# Reading a nanobody interface on a mycobacteriophage integrase

An aspartate on a loop between helices was the most distinctive residue of this site, with two of the starting nanobody's arginines and two of its backbone hydrogen bonds converging on it. It belonged to the target, the core-binding domain of the integrase from a Mycobacterium phage. All structures and binding outcomes described here were computed, and none was measured.

Target sequence: ITVEEYTKKWIAERDLAGGTKDLYSTHARKRIYPVLGDTPVAEMTPALVRAWWAGMGKQYPTARRHAYNVLRAVMNTAV

Starting nanobody: QVQLVETGGGLVQPGGSLRLSCTASGYTFSNYRMNWVRQAPGKGLEWLSGIRASNGEAYYVDSVKGRFTISRDNAKNTLYLQMNSLQPDDTAVYFCARGLFIGDEFFFNYWGQGTQVTVSS

Here is the predicted structure of the unmutated complex.
């Protein structure tokens, strides 16, 4: 299962308000899937996450932080 | 065994065009992000373009945007690079690679042998 497939499932299954799910989906679509979406969850490493973090522009620090928080929450449930 | 084989290189005049092909075998091609990378004589590797598996979304380094087009034909297990408006600075060995280019770092686990492109009058 890829990061994109798992993240979509994870968001859909969370007991969250609809607006929060929409926000998480937007952060993932804009900042996670273009870079990491094709990566199998089993192949995710701290090095990939650090490179992904470093490669994001710093001009939108709030969006950058939110995207990181979404990825971290998703990966914590993937084991 | 994973194999990537590039073809289509050659000698071309400035302003000319070439189309490179990369034939993949030994894995499910349609499941993986693919990339083009080049190495000019005496220089390091330069990532040029990548294409997503899931939706075919394409990404380019700024220096080739508008001139190069990456595409894939999953039925033929083939990755393509259409190169237009070639200049002498495009002279290099061109490689296809499977994996990710993130934060100016290469996370590629398989590479082709490369194909030479020479742009000269």
């Amino acid at each position: 299962i890829t990061v994109e497939e798992y993240t979509k499932k994870w968001i859909a299954e969370r007991d969250l308000a609809g607006g929060t799910k929409d926000l998480y989906s937007t952060h993932a679509r804009k900042r996670i899937y273009p870079v990491l979406g094709d990566t199998p969850v089993a192949e995710m490493t701290p090095a990939l996450v650090r490179a992904w973090w470093a490669g994001m522009g710093k001009q939108y620090p709030t969006a950058r932080r939110h995207a990181y928080n979404v990825l971290r929450a998703v990966m914590n449930t993937a084991v | 065994q994973v194999q990537l084989v590039e073809t289509g290189g050659g000698l071309v005049q400035p302003g000319g065009s070439l189309r490179l092909s990369c034939t993949a075998s030994g894995y499910t091609f349609s499941n993986y992000r693919m990339n083009w990378v080049r190495q000019a004589p005496g220089k390091g590797l330069e990532w040029l373009s990548g294409i997503r598996a899931s939706n075919g979304e394409a990404y380019y380094v700024d220096s080739v945007k508008g001139r190069f087009t990456i595409s894939r034909d999953n039925a033929k297990n083939t990755l393509y690079l259409q190169m237009n408006s070639l200049q002498p600075d495009d002279t290099a060995v061109y490689f296809c690679a499977r994996g990710l280019f993130i934060g100016d770092e290469f996370f590629f686990n398989y590479w082709g042998q490369g194909t030479q492109v020479t742009v000269s009058s």

Numbering runs sequentially along each chain and follows no antibody scheme. Every mutation was made in the binder, on the best design so far, called the working design.

The binder's first two recognition loops, CDR1 and CDR2, surrounded that aspartate, the target's Asp38. Its third, CDR3, laid Leu100, Ile102 and Phe107 against a nonpolar patch on the target's helices.

## CDR3 and the helical patch

The first candidate combined aspartate 104 to arginine with phenylalanine 107 to glutamate. Asp104 had no lasting contact, while Phe107 rested on the target's Ala47, Leu48 and Ala51. Were the binder to take on both mutations, the predicted result would be weaker binding. The candidate could not be placed reliably on the target. A charge facing nonpolar side chains was a plausible cause, though either mutation could have contributed.

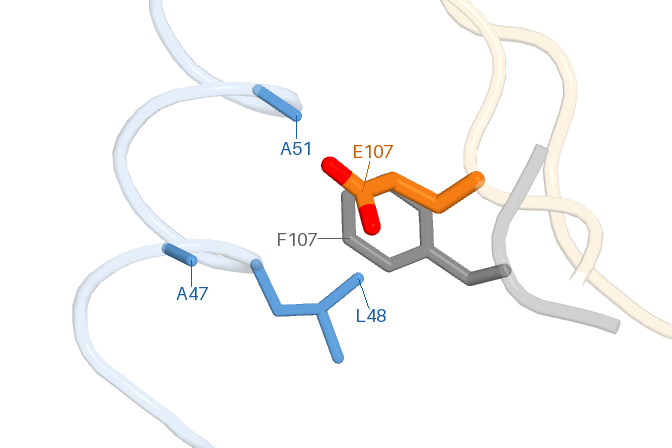
Phenylalanine 107 to glutamate, with the old side chain gray, the new one orange, and the target's Ala47, Leu48 and Ala51 blue. Here and below, any dashes link polar atoms that lie close in one sampled model; the text counts only contacts that most of the models share.

The next candidate changed only phenylalanine 107 to aspartate, replacing the ring over the same patch. In silico, its affinity declined relative to the working design, and its position was uncertain. Here the loss belonged to one mutation. Burying a carboxylate strips away its water, and alanine and leucine side chains probably offered nothing in return.

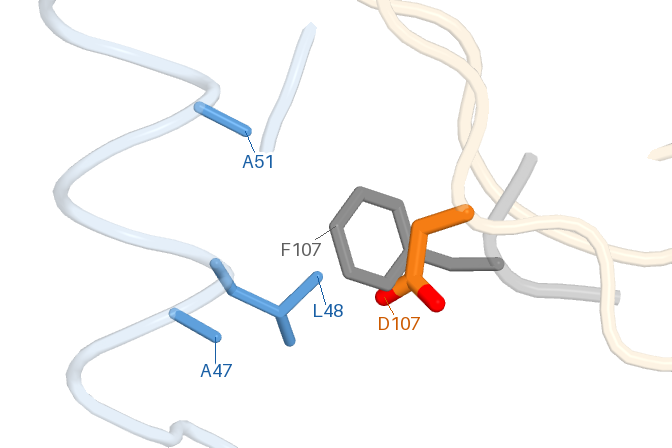
Phenylalanine 107 to aspartate, beside the target's Ala47, Leu48 and Ala51.

Arginine 33 to glutamate then came with phenylalanine 107 to tyrosine. Away from Phe107's patch, the binder's Arg33 had formed a salt bridge with the target's Asp38 and a hydrogen bond to the backbone of its Pro34. For this pair, predicted binding worsened. No dependable arrangement emerged. Glutamate would be expected to repel Asp38, although tyrosine's added hydroxyl may also have carried a cost.

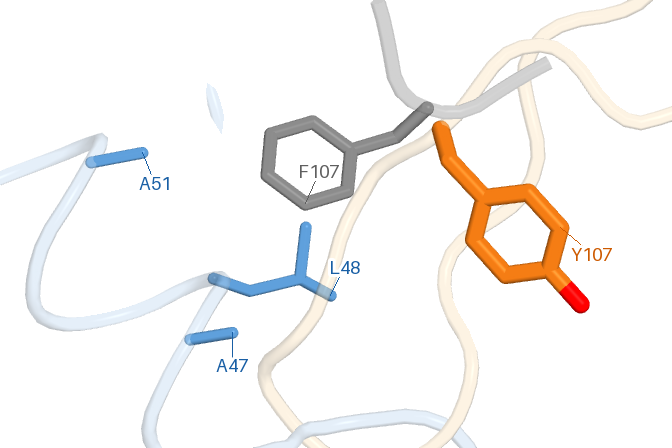
Phenylalanine 107 to tyrosine, laid onto the earlier design's pose near the target's Ala47, Leu48 and Ala51.

Glycine 103 to asparagine altered a residue that only grazed the target's Ala51 and Gly55. With this mutation, the binder would be expected to bind better. Asn103 settled against the target's Ala54 and Gly55. Such small residues leave room on a helix surface, which the new side chain probably filled, and replacing glycine may also have steadied the loop. This candidate became the working design.

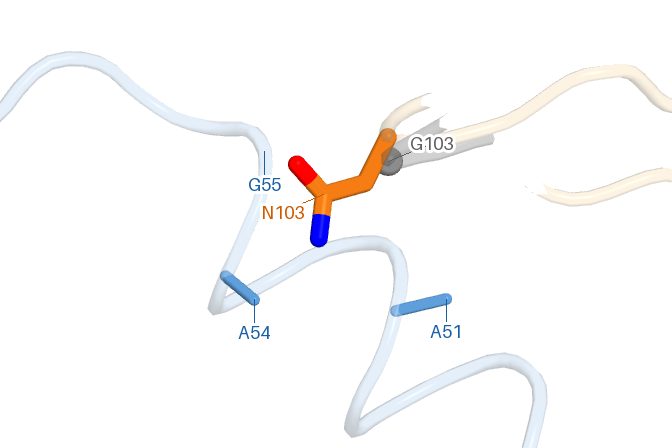
Glycine 103 to asparagine, beside the target's Ala51, Ala54 and Gly55.

## The loops around the target's Asp38

Arginine 33 to phenylalanine was paired with asparagine 103 to glycine. The arginine had held the target's Pro34 backbone and Asp38, and the asparagine had covered its Ala54 and Gly55. Computed affinity fell far below that of the working design, with no trustworthy placement. A phenyl ring could supply neither the salt bridge nor the hydrogen bond, and the second mutation undid the earlier gain, so both probably mattered.

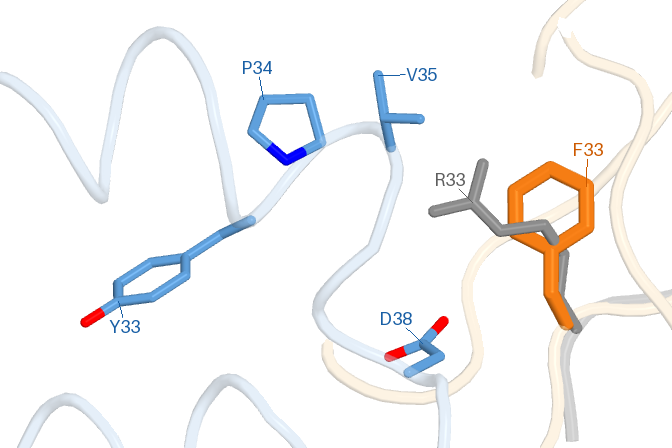
Arginine 33 to phenylalanine, near the target's Tyr33, Pro34, Val35 and Asp38.

Another candidate carried alanine 53 to lysine and phenylalanine 107 to methionine. Ala53's backbone had hydrogen-bonded to the target's Asp38, while Phe107 lay on the helical patch. The modelled consequence was much weaker binding, and the complex was left unresolved. Lysine may have crowded a tight turn, or flexible methionine may have covered the patch less well than a flat ring.

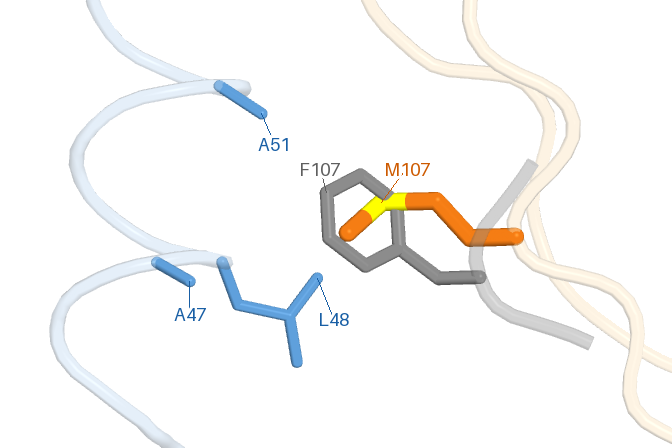
Phenylalanine 107 to methionine, beside the target's Ala47, Leu48 and Ala51.

Tyrosine 32 to lysine accompanied alanine 53 to histidine. Tyr32 had just brushed the target's Glu43, and Ala53 had made its backbone bond to the target's Asp38. Adopting both would, by prediction, bring a large loss of binding. The new contacts could not be assigned. Both larger residues at position 53 had now appeared in much weaker candidates, which suggested limited room, but neither was tested alone.

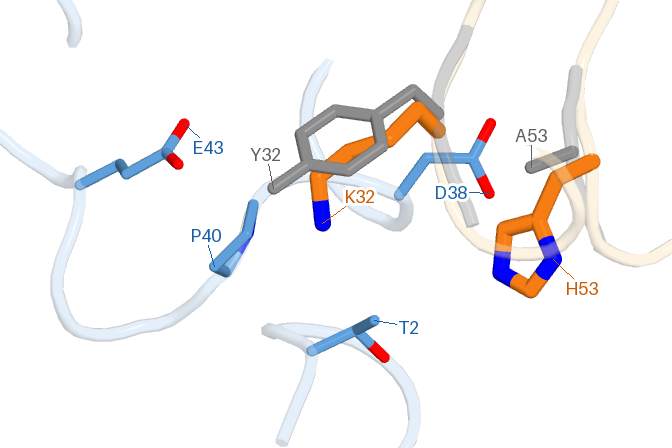
Alanine 53 to histidine and tyrosine 32 to lysine, with the target's Thr2, Asp38, Pro40 and Glu43.

Next came serine 54 to tyrosine with leucine 100 to proline. Ser54's backbone had bonded to the target's Asp38, and Leu100, which began against the target's Leu48, by now lay against its Leu36. In silico, affinity was about level with the working design. Tyr54 kept the backbone bond and leaned on the target's Glu4, while Pro100 only skimmed the target's Val35, Thr39 and Leu48. A bond made by the backbone can survive a change of side chain, which may explain the tolerance. The candidate was not kept.

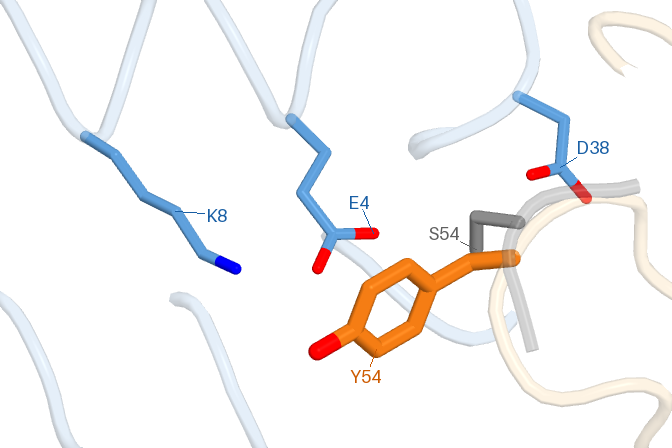
Serine 54 to tyrosine, near the target's Glu4, Lys8 and Asp38.

Arginine 33 to glycine and asparagine 103 to glycine changed the residues facing, respectively, the target's Pro34 and Asp38 and its Ala54 and Gly55. For this combination, predicted binding worsened sharply, and no convincing complex formed. Acidic, aromatic and minimal replacements for the binder's Arg33 had all accompanied losses. That fitted a need for its charge and hydrogen bonding, although a second mutation was always present.

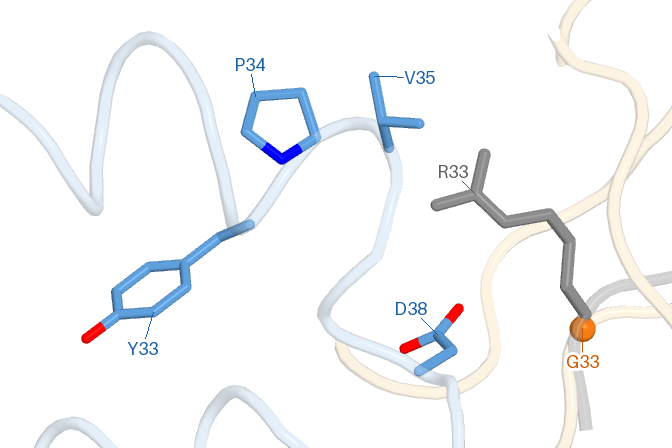
Arginine 33 to glycine, near the target's Tyr33, Pro34, Val35 and Asp38.

## CDR2 between two acidic residues

Arginine 52 to valine was tried with phenylalanine 107 to isoleucine on the helical patch. Arg52 had bridged the target's Glu4 and Asp38, hydrogen-bonded to its Tyr33 backbone, and lain against both Tyr33 and Asp38. Were the binder to accept this pair, the expected result would be far weaker binding. Its orientation was unclear. Valine is short and uncharged, so it presumably left both acids without this partner, and isoleucine may have fitted the patch poorly.

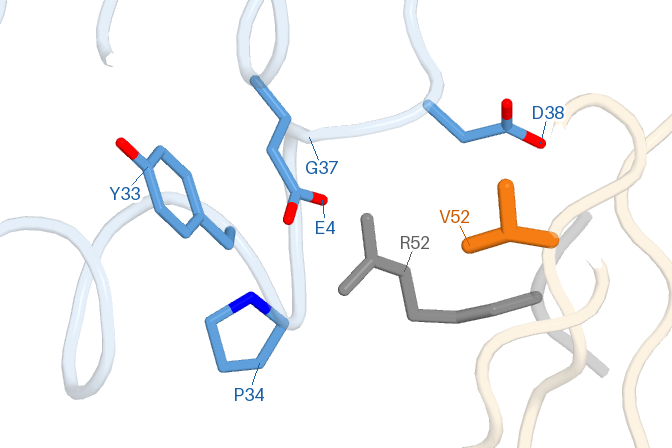
Arginine 52 to valine, among the target's Glu4, Tyr33, Pro34 and Asp38.

The following candidate joined arginine 52 to alanine, between those same acids, with leucine 100 to threonine, against the target's Leu36. Its modelled affinity dropped steeply, and no reliable contacts could be read. Alanine could not span the acidic pair, and threonine offered less nonpolar surface than leucine, so both halves of the interface may have suffered.

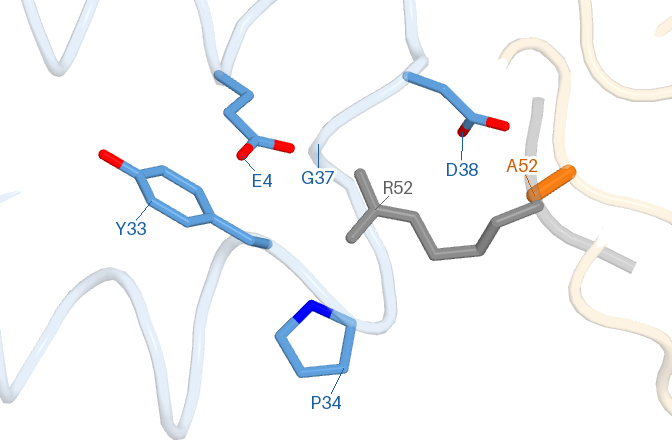
Arginine 52 to alanine, among the target's Glu4, Tyr33, Pro34 and Asp38.

Arginine 52 to tyrosine and phenylalanine 107 to tyrosine again altered the contacts with the acidic pair and the helical patch. The computed consequence was much poorer binding, without a settled placement. Tyrosine is large and can donate a hydrogen bond, so the result hinted that these features could not replace a positive charge. The share owed to position 107 remained unknown.

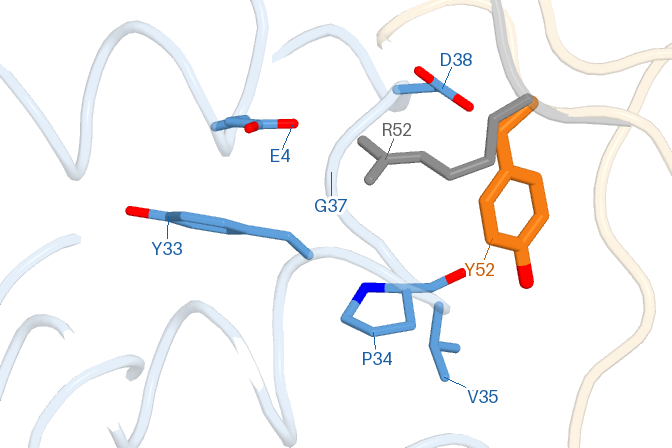
Arginine 52 to tyrosine, laid onto the earlier design's pose near the target's Glu4, Tyr33, Pro34 and Asp38.

## The target's Glu43 and the surface beside its Trp52

Tyrosine 32 to arginine was combined with isoleucine 102 to valine. Tyr32 had scarcely reached the target's Glu43, and Ile102 sat on the target's Val35 and Ala51. Taking on both would, by prediction, improve binding. Arg32 formed a salt bridge with Glu43 and lay along the target's Pro40, while Val102 kept isoleucine's partners and also met the target's Trp52. The new charge pair and a closer nonpolar fit were both plausible contributors. The two mutations entered the working design alongside Asn103.

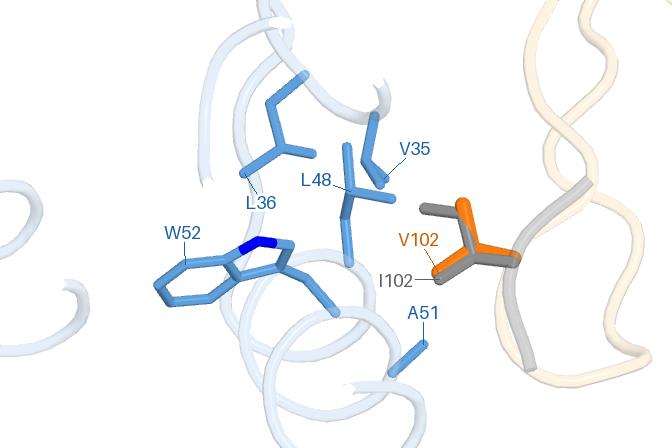
Isoleucine 102 to valine, beside the target's Val35, Leu48, Ala51 and Trp52.

Arginine 32 to valine and valine 102 to tryptophan revisited those positions, one facing the target's Pro40 and Glu43, the other its Val35, Ala51 and Trp52. In silico, affinity declined. Val32 lost the salt bridge, whereas Trp102 kept its neighbors, reached the target's Gly55 and bonded to the backbone of Ala51. The binder's Arg98 and Asn109 picked up Glu43, but its Ser54 let go of the target's Asp38. The bulky ring may have shifted the binder, with the added contacts failing to repay those lost.

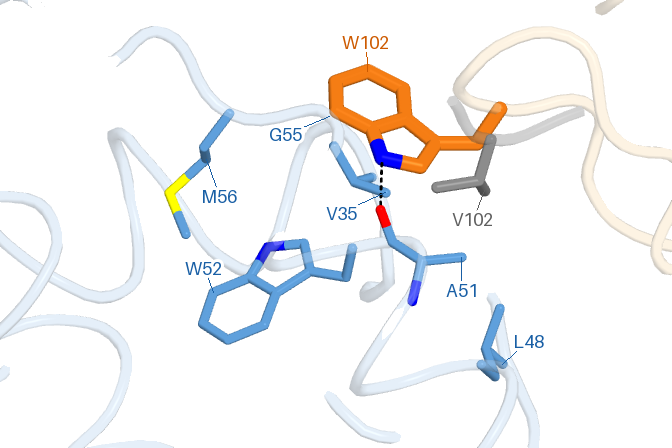
Valine 102 to tryptophan, beside the target's Val35, Ala51, Trp52 and Gly55.

Leucine 100 to proline was then paired with aspartate 104 to glycine. Leu100 had been touching the target's Val35 and Leu36, and Asp104 had no steady partner. For these mutations, predicted binding improved. Pro100 and Val102 both met the target's Leu48, and the binder's Asn109 hydrogen-bonded to the target's Glu43. Gly104 made no lasting contact. Proline restricts a backbone and glycine frees it, so together they may have reseated CDR3. Since proline had brought no net gain alongside Tyr54, it could not take sole credit. Both mutations were carried forward.

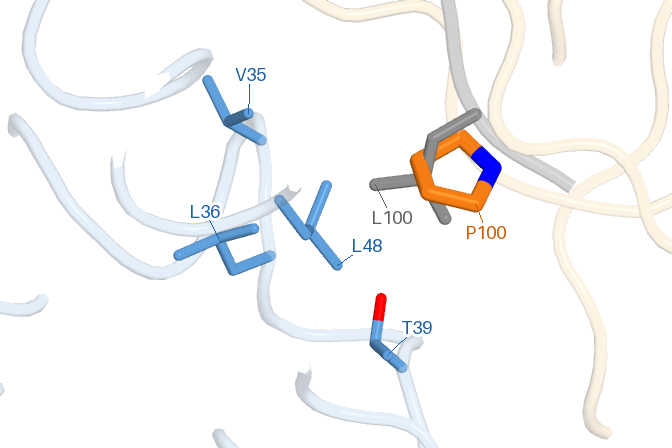
Leucine 100 to proline, near the target's Val35, Leu36, Thr39 and Leu48.

## Across the acidic and nonpolar faces

Arginine 52 to asparagine was made alone. The arginine had paired with the target's Glu4 and Asp38 and contacted its Tyr33 and Pro34. With this mutation, the binder would be expected to bind less well. Asn52 bonded only to the Pro34 backbone. The binder's Ser54 gained a hydrogen bond to Asp38, but its Arg33 lost the salt bridge there. This isolated the value of Arg52 and suggested that its reach and charge also supported neighboring contacts.

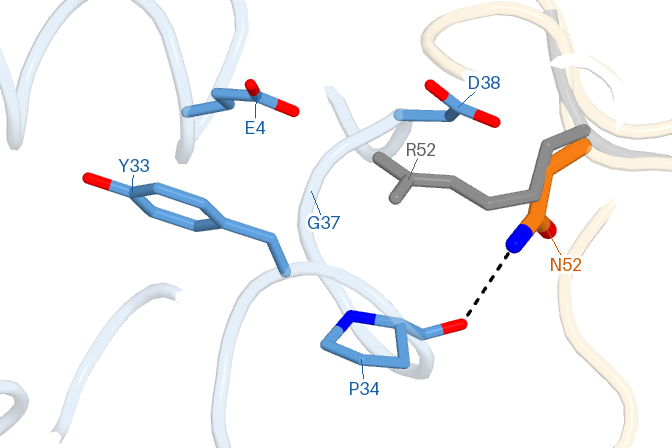
Arginine 52 to asparagine, among the target's Glu4, Tyr33, Pro34 and Asp38.

Arginine 32 to tyrosine came with proline 100 to leucine. Arg32 had engaged the target's Pro40 and Glu43, and Pro100 its Leu48. Computed affinity fell far below that of the working design. Tyr32 made only glancing contact with Pro40 and Glu43, and Leu100 returned to the target's Leu36. Losing the salt bridge and changing the seating of CDR3 probably explained the drop, though their effects could not be separated.

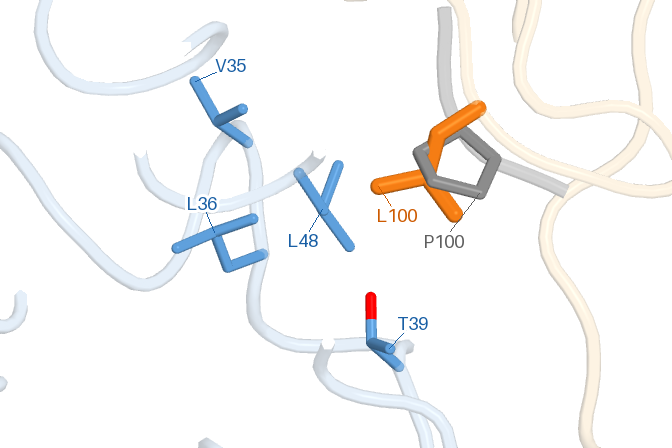
Proline 100 to leucine, near the target's Val35, Leu36, Thr39 and Leu48.

## The whole interface

The best design carried tyrosine 32 to arginine, leucine 100 to proline, isoleucine 102 to valine, glycine 103 to asparagine and aspartate 104 to glycine. It was predicted to bind far better than the start, with moderate confidence in the modelled interface.

Final nanobody: QVQLVETGGGLVQPGGSLRLSCTASGYTFSNRRMNWVRQAPGKGLEWLSGIRASNGEAYYVDSVKGRFTISRDNAKNTLYLQMNSLQPDDTAVYFCARGPFVNGEFFFNYWGQGTQVTVSS

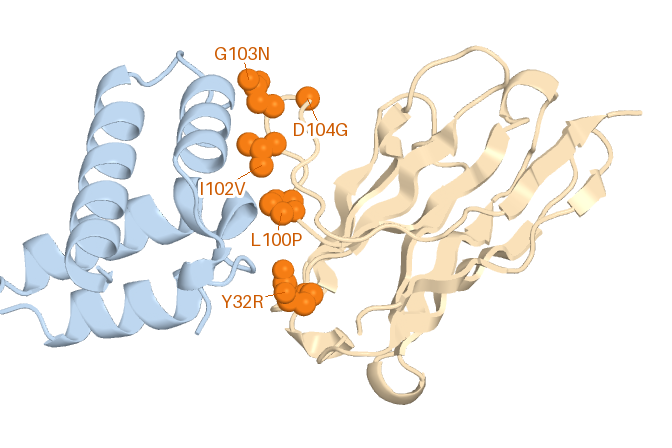
The final complex, with the target pale blue, the binder pale orange, and side chains that differ from the start as orange spheres.

The predictions favored long, positive side chains facing the target's acids: binder Arg33 and Arg52 around Asp38, with Arg52 also reaching Glu4, and binder Arg32 beside Glu43. They also favored keeping the backbone bonds from binder positions 53 and 54, with a small residue at 53 and apparently more freedom at 54.

On the nonpolar face, the preferred binder had phenylalanine at 107, compact valine at 102 and asparagine at 103, in a loop containing Pro100 and Gly104. Single mutations argued against aspartate at 107 and asparagine at 52. Paired mutations argued, less directly, against other replacements of Phe107 or the three arginines, and against bulky side chains at 53 or 102.